# Designing a minibinder against a Sphingomonas DUF4402 protein

The starting design is a 68-residue minibinder that sits with its third strand along the loops and strands of its target, a DUF4402 domain-containing protein from Sphingomonas.

Target sequence: MVRLGSTLMLLAAAALIPGGGPAAAPVAASPKAAAQAQLVRPLTLTRIADMDFAALGVTTGGTATINPFNGTMSLSGGLVALGGTVSPARYAGAATKNGMVNIRVPNQPVLIRRVGGTETLTVGNFTLDGQDKRMMTSYGVFNFAVGARITVPAGTVEGLYTGEIDVTVNYP

Starting binder: MKYKSVKLTLEYEKWIDDDGKEIEIEVYSIDAESEDGKKEHRELAFDAKKSEENKKYIEKLLKEEFGV

All structures and shifts in binding here are computed, not measured.

The binder's third strand forms backbone hydrogen bonds with target Asn107, Leu128 and Gly130, and its Arg42 makes a salt bridge to target Asp132. From the first and second strands, binder Trp15 and Ile25 rest against target Asn67 and Phe69, respectively. From the helix, binder Tyr57 meets the target from Gln131 to Lys133, and binder Glu65 pairs with that lysine.

## Design 1: L44A

Assume L44A is introduced into the binder. Is binding predicted to drop?

Prediction: Yes, steeply. Binder Leu44, on the third strand, lies against target Leu128. With alanine there, the binder cannot be placed reliably on the target. A methyl group is probably too short to preserve this hydrophobic contact. The starting design remains the current lead.

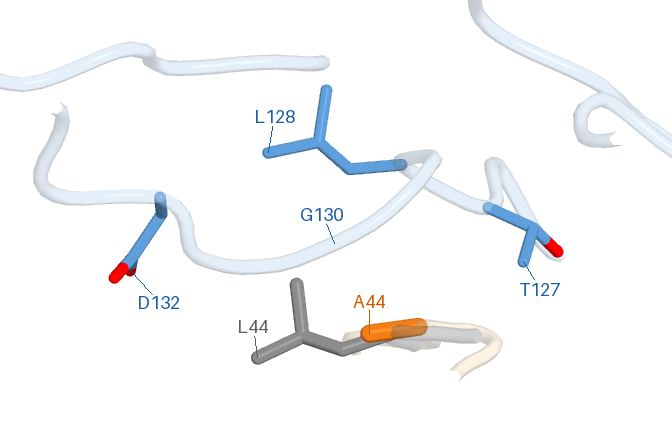
L44A overlaid on the earlier pose, with the old side chain gray, the new one orange, and target Thr127, Leu128, Gly130 and Asp132 blue. Here and below, any dashes link polar atoms that lie close in one sampled model; the discussion ignores those that don't recur across predictions.

## Design 2: W15G

Does W15G compromise predicted binding?

Prediction: Yes, severely. Binder Trp15 leans on target Asn67 from the first strand, and the glycine variant has no dependable bound arrangement. Glycine removes the whole ring surface and may also loosen the strand. The change is dropped.

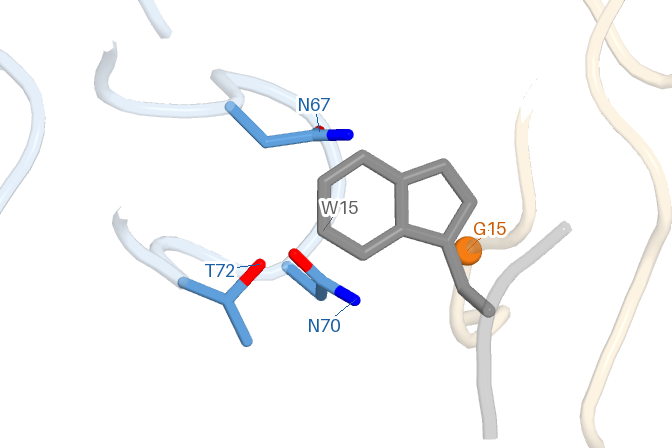
W15G overlaid on the earlier pose, beside target Asn67, Asn70 and Thr72.

## Design 3: H41G

Would you regret ordering H41G, going by predicted binding?

Prediction: Probably; modelled binding gets worse. Binder His41, on the third strand, pairs its backbone with that of target Asn107 and touches target Asn125. After the change, the binder's placement is uncertain. Glycine can still form backbone bonds, so lost packing or added flexibility is the likelier cause. His41 stays.

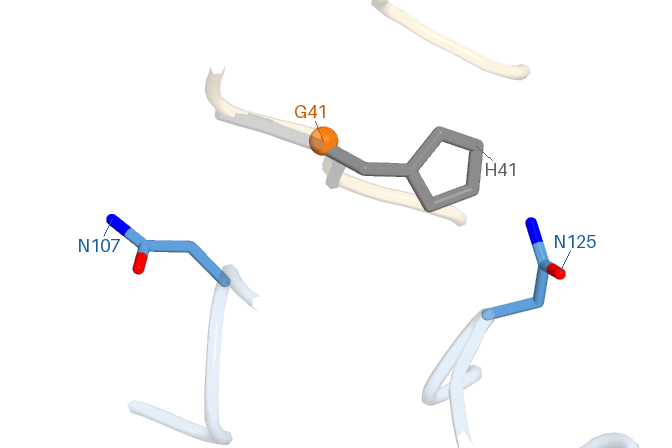
H41G with target Asn107 and Asn125.

## Design 4: E64Q

Suppose the binder carries E64Q. Is binding expected to fall?

Prediction: No, it is expected to stay about level. Neither glutamate nor glutamine keeps a lasting contact with the target from this helix position, which may be why removing the charge matters little. The current lead is unchanged.

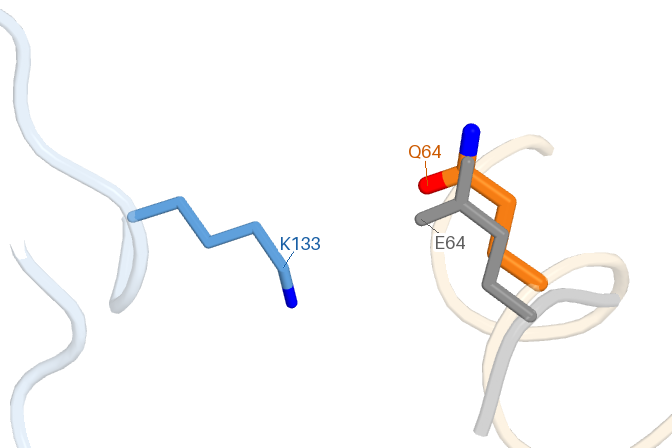
E64Q with target Lys133.

## Design 5: L61F

Is L61F predicted to compromise binding?

Prediction: No, computed binding is essentially intact. Leu61, on the binder's helix, only grazes target Asp132 and Lys133. Phenylalanine settles against Asp132, and binder Glu40 gains a hydrogen bond to target Asn107. These added contacts bring no clear benefit, and the change is not kept.

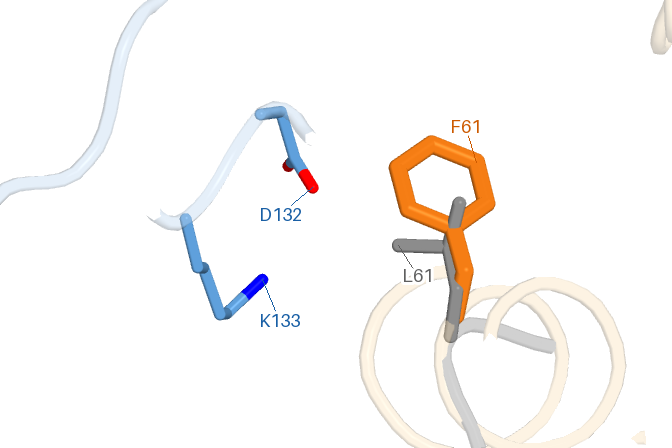
L61F with target Asp132 and Lys133.

## Design 6: R42E

Would predicted binding give you cause to regret R42E?

Prediction: Very likely; it gets far worse. Binder Arg42, on the third strand, forms a salt bridge with target Asp132. With glutamate, no convincing complex emerges. The likely reason is that the salt bridge is lost, with repulsion between the acids perhaps adding to the cost. Arg42 is retained.

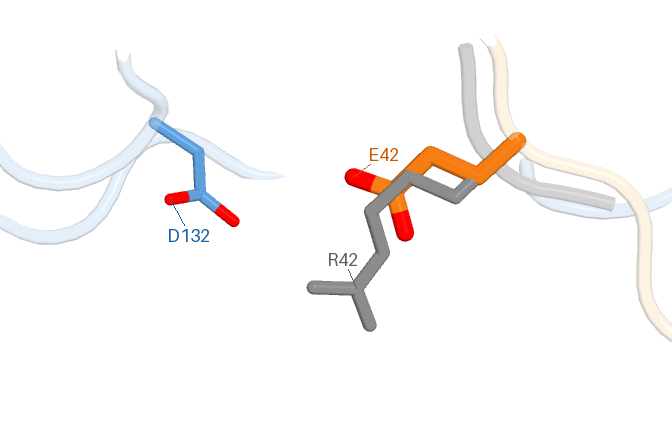
R42E overlaid on the earlier pose, beside target Asp132.

## Design 7: E43Q

Assume E43Q is made. Is binding predicted to drop?

Prediction: No, it is predicted to hold roughly steady. Like binder Glu43 before it on the third strand, glutamine lies against target Thr127, hydrogen bonds to it and pairs with the backbone of target Leu128. Binder Glu40 loses its contact with target Asn107. The negative charge appears dispensable, but the current lead stays as it is.

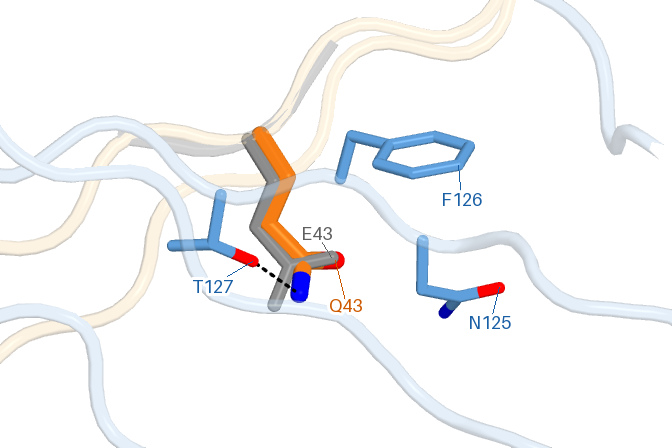
E43Q with target Asn125, Phe126 and Thr127.

## Design 8: L61V

Does L61V compromise modelled binding?

Prediction: It does not; predicted binding strengthens. Valine, like leucine, only brushes target Asp132 and Lys133 from the helix, while binder Leu44 gains a contact with Asp132. The smaller side chain may let its neighbours settle closer to the target, though its own contacts do not explain the gain. L61V becomes the current lead.

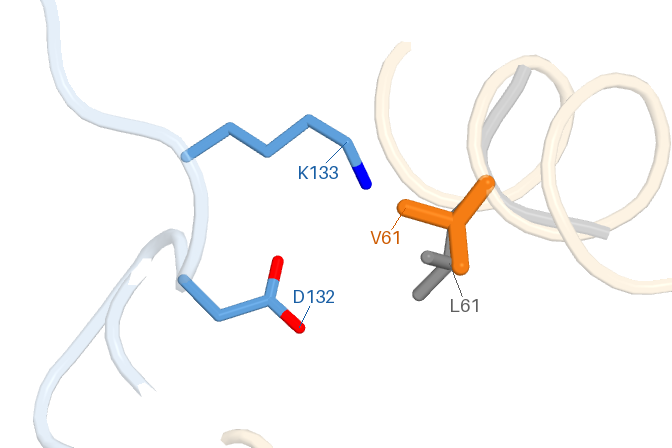
L61V with target Asp132 and Lys133.

## Design 9: W15G

With Val61 in place, is W15G an order you would expect to regret?

Prediction: Yes; computed binding gets much worse. In the current lead, binder Trp15 covers target Asn67, Pro68 and Phe69. Glycine again leaves the binder without a reliable placement, suggesting that this partly hydrophobic loop needs a substantial side chain against it. The change is discarded.

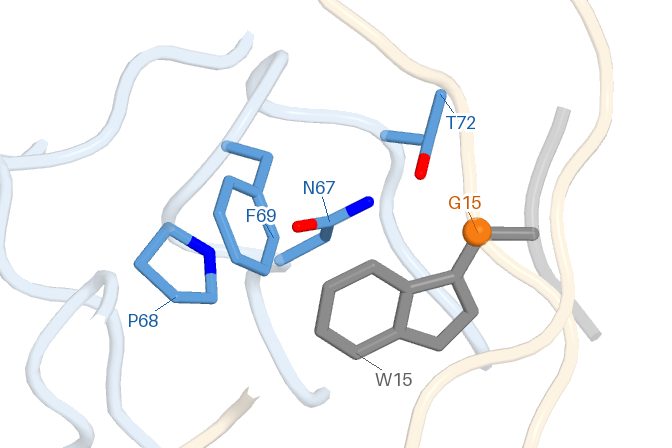
W15G overlaid on the earlier pose, beside target Asn67, Pro68, Phe69 and Thr72.

## Design 10: R42W

Suppose R42W is introduced. Is binding predicted to weaken?

Prediction: Yes, greatly. Binder Arg42 bridges to target Asp132 despite lying near the like charge of target Arg104. The tryptophan variant finds no trustworthy fit. Its neutral ring cannot replace the salt bridge and may be awkward in such polar surroundings. The current lead keeps arginine.

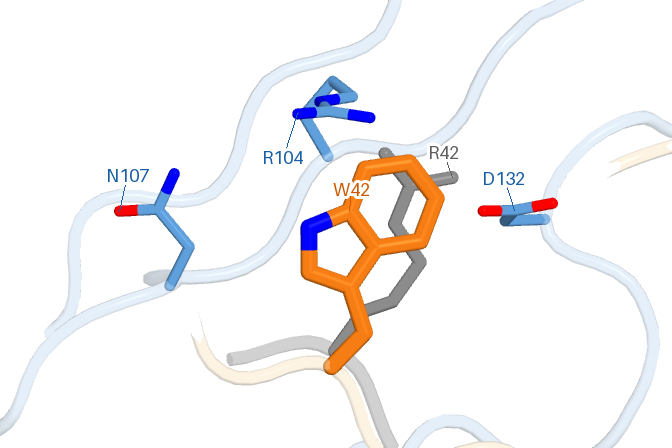
R42W overlaid on the earlier pose, beside target Arg104, Asn107 and Asp132.

## Design 11: D17Q

Is D17Q expected to compromise binding?

Prediction: Yes, modelled binding is badly compromised. Binder Asp17, on the first strand, makes only glancing contact with target Asn70, yet with glutamine the bound arrangement becomes uncertain. So faint a contact does not explain so large a loss. The change is not carried forward.

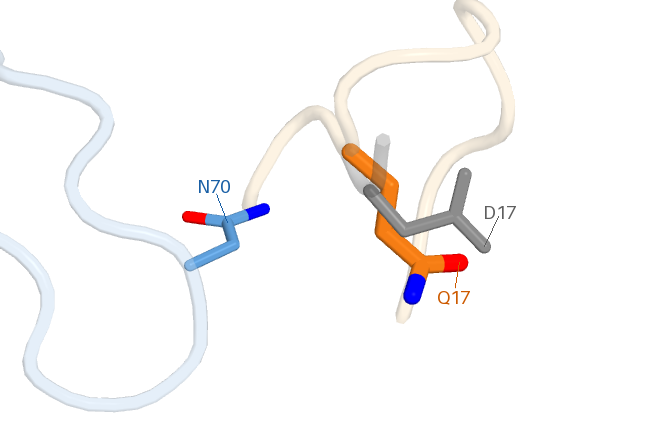
D17Q with target Asn70.

## Design 12: R42Y

Judging by predicted binding, would you regret ordering R42Y?

Prediction: Probably; it falls sharply. Binder Arg42 gives up its salt bridge to target Asp132, and the complex is no longer well defined. Tyrosine offers a hydroxyl group and removes the like charge near target Arg104, but apparently neither makes up for the lost ion pair. Arg42 stays.

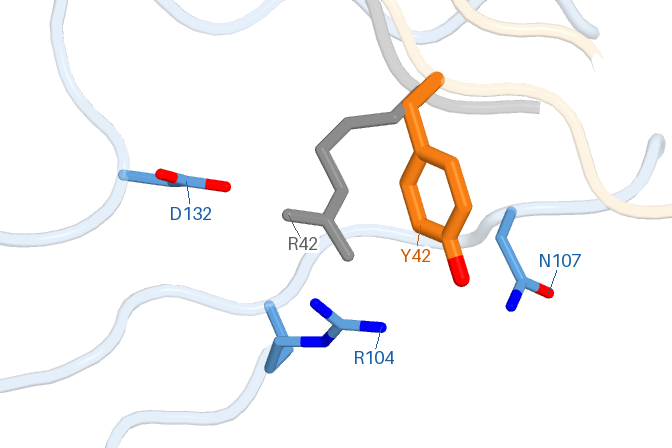
R42Y overlaid on the earlier pose, beside target Arg104, Asn107 and Asp132.

## Design 13: E43R

Assume E43R is introduced. Is binding predicted to drop?

Prediction: No, it is predicted to rise. In the current lead, binder Glu43 hydrogen bonds to target Asn125 and Thr127. Arginine keeps the Thr127 bond and the backbone pairing with target Leu128, and stretches across target Asn125, Phe126 and Thr127. That broader packing plausibly outweighs the nearby positive charge of target Arg149. Merely removing the acid is an unlikely explanation, since glutamine made little difference.

Other contacts shift too. Binder Ile16 gains a backbone hydrogen bond to target Thr72, and binder His41 trades its backbone bond with target Asn107 for packing. Binder Lys39 loses its bond to target Gln108, and binder Glu40 its contact with Asn107. E43R/L61V is now the current lead.

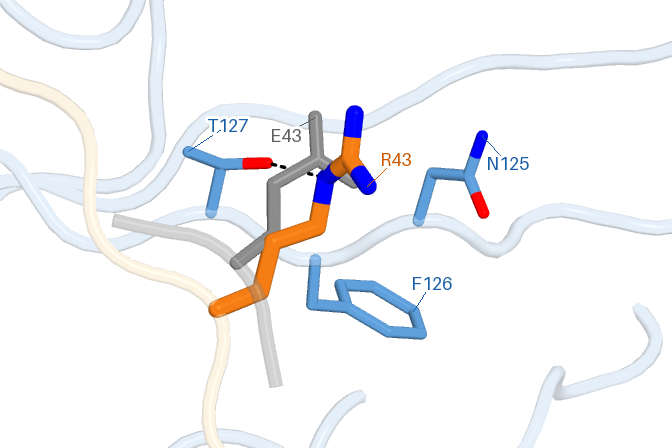
E43R with target Asn125, Phe126 and Thr127.

## Design 14: W15F

Does W15F compromise predicted binding?

Prediction: No, it strengthens predicted binding greatly. Binder Trp15 lies over target Asn67, Pro68 and Phe69. Phenylalanine keeps Asn67 and reaches the target residues flanking that stretch: Thr65, Ile66, Thr72, Met73 and Ser74. The smaller nonpolar ring seems to fit a site that tryptophan cannot.

Binder Glu13 also gains a salt bridge to target Arg149, while binder Val27 and Ala45 meet target Thr127 and Pro68, respectively. Binder Ile16 loses its backbone bonds to target Asn70 and Thr72, and binder Tyr57 no longer presses against target Lys133. W15F/E43R/L61V becomes the current lead.

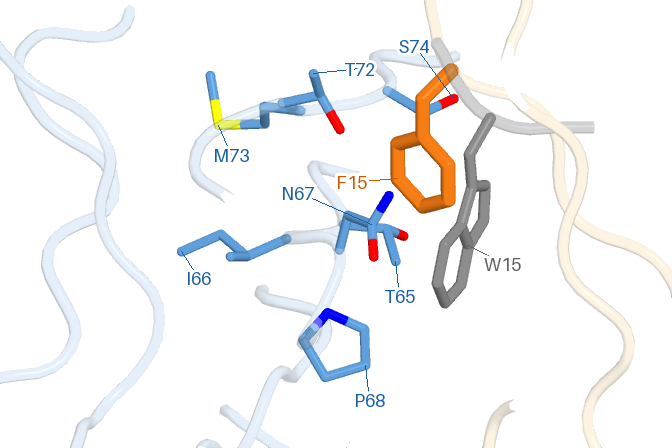
W15F with target Thr65, Ile66, Asn67, Pro68, Thr72, Met73 and Ser74.

## Design 15: R42E

On this current lead, would you expect to regret R42E?

Prediction: Yes; computed binding is far worse. Binder Arg42 now rests against target Arg104 as well as pairing with target Asp132. Reversing its charge again leaves no credible docking, so the gains elsewhere do not appear to make the salt bridge optional. The change is dropped.

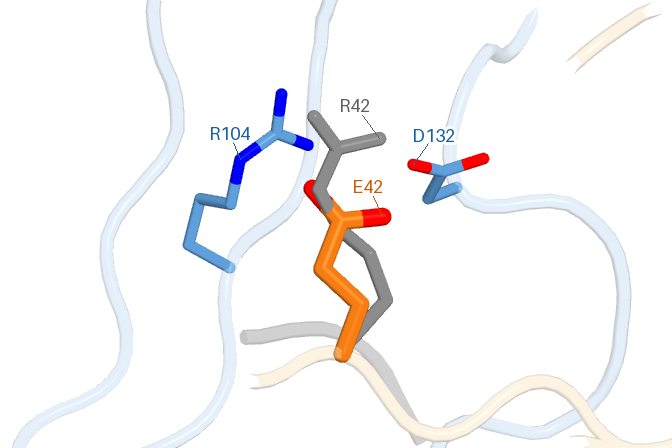
R42E overlaid on the earlier pose, beside target Arg104 and Asp132.

## Design 16: F15H

Suppose F15H is made. Is binding expected to fall?

Prediction: Yes, by a large margin. Of the target patch that binder Phe15 covers, histidine retains only Asn67. The salt bridge from binder Glu13 to target Arg149 disappears, as does the contact of binder Val27 with target Thr127. Binder Glu65 is no longer near the like charge of target Asp132, but any relief is insufficient. Histidine is probably too polar or too small for this site, and Phe15 stays.

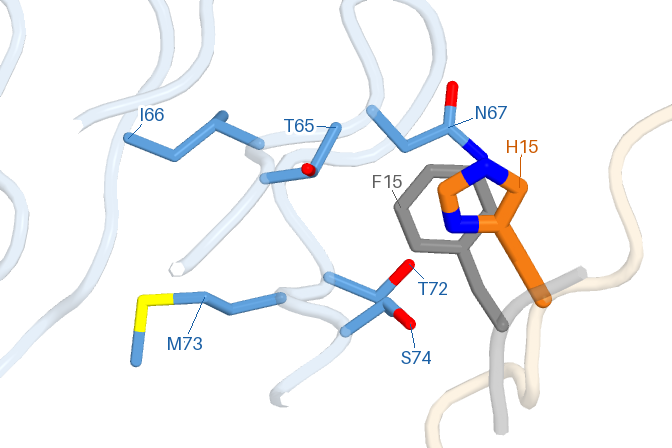
F15H with target Thr65, Ile66, Asn67, Thr72, Met73 and Ser74.

## Design 17: D17K

Is D17K predicted to compromise binding?

Prediction: No, modelled binding is about the same. Binder Asp17 now just skims target Thr72, and lysine makes fuller contact without a clear gain. An acid is therefore apparently not essential here. Glutamine was tried on an earlier lead, and the contacts do not explain why it fared so differently. The change is not kept.

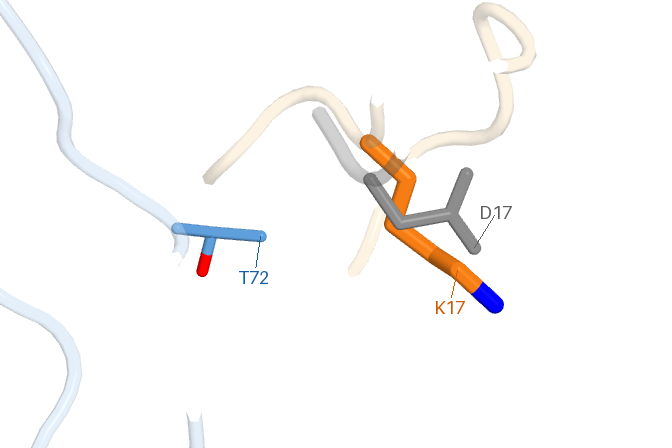
D17K with target Thr72.

## The final design

The best design overall is W15F/E43R/L61V. Its interface is modelled with confidence, and it is predicted to bind far better than the start.

Final binder: MKYKSVKLTLEYEKFIDDDGKEIEIEVYSIDAESEDGKKEHRRLAFDAKKSEENKKYIEKVLKEEFGV

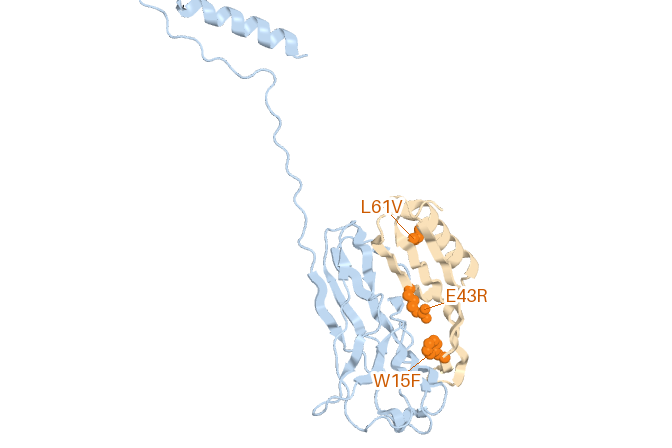
The final complex, with the target pale blue, the binder pale orange and the side chains changed by W15F/E43R/L61V as orange spheres.

## What this target wants from a binder

The predictions favor a binder strand that pairs, through positions 43 and 45, with the backbone of target Leu128 and Gly130. Along it, they favor Arg42 for the salt bridge to target Asp132, the long side chain of Arg43 across target Asn125 to Thr127, and hydrophobic Leu44 against target Leu128. On the binder's first strand, a medium-sized nonpolar ring, Phe15, best suits the target patch around Ile66 and Met73. On the helix, valine is preferred at 61, perhaps indirectly. Binder Ile25, Phe46, Tyr57 and Glu65 also line the interface, but their importance is untested.

The predictions argue against glutamate, tryptophan or tyrosine at binder position 42, alanine at 44, glycine at 15 or 41, and histidine at 15. Position 17 calls for caution, since glutamine is very costly in one setting and lysine is tolerated in another. Extra contact alone, as with binder Phe61 or Lys17, does not ensure better predicted binding.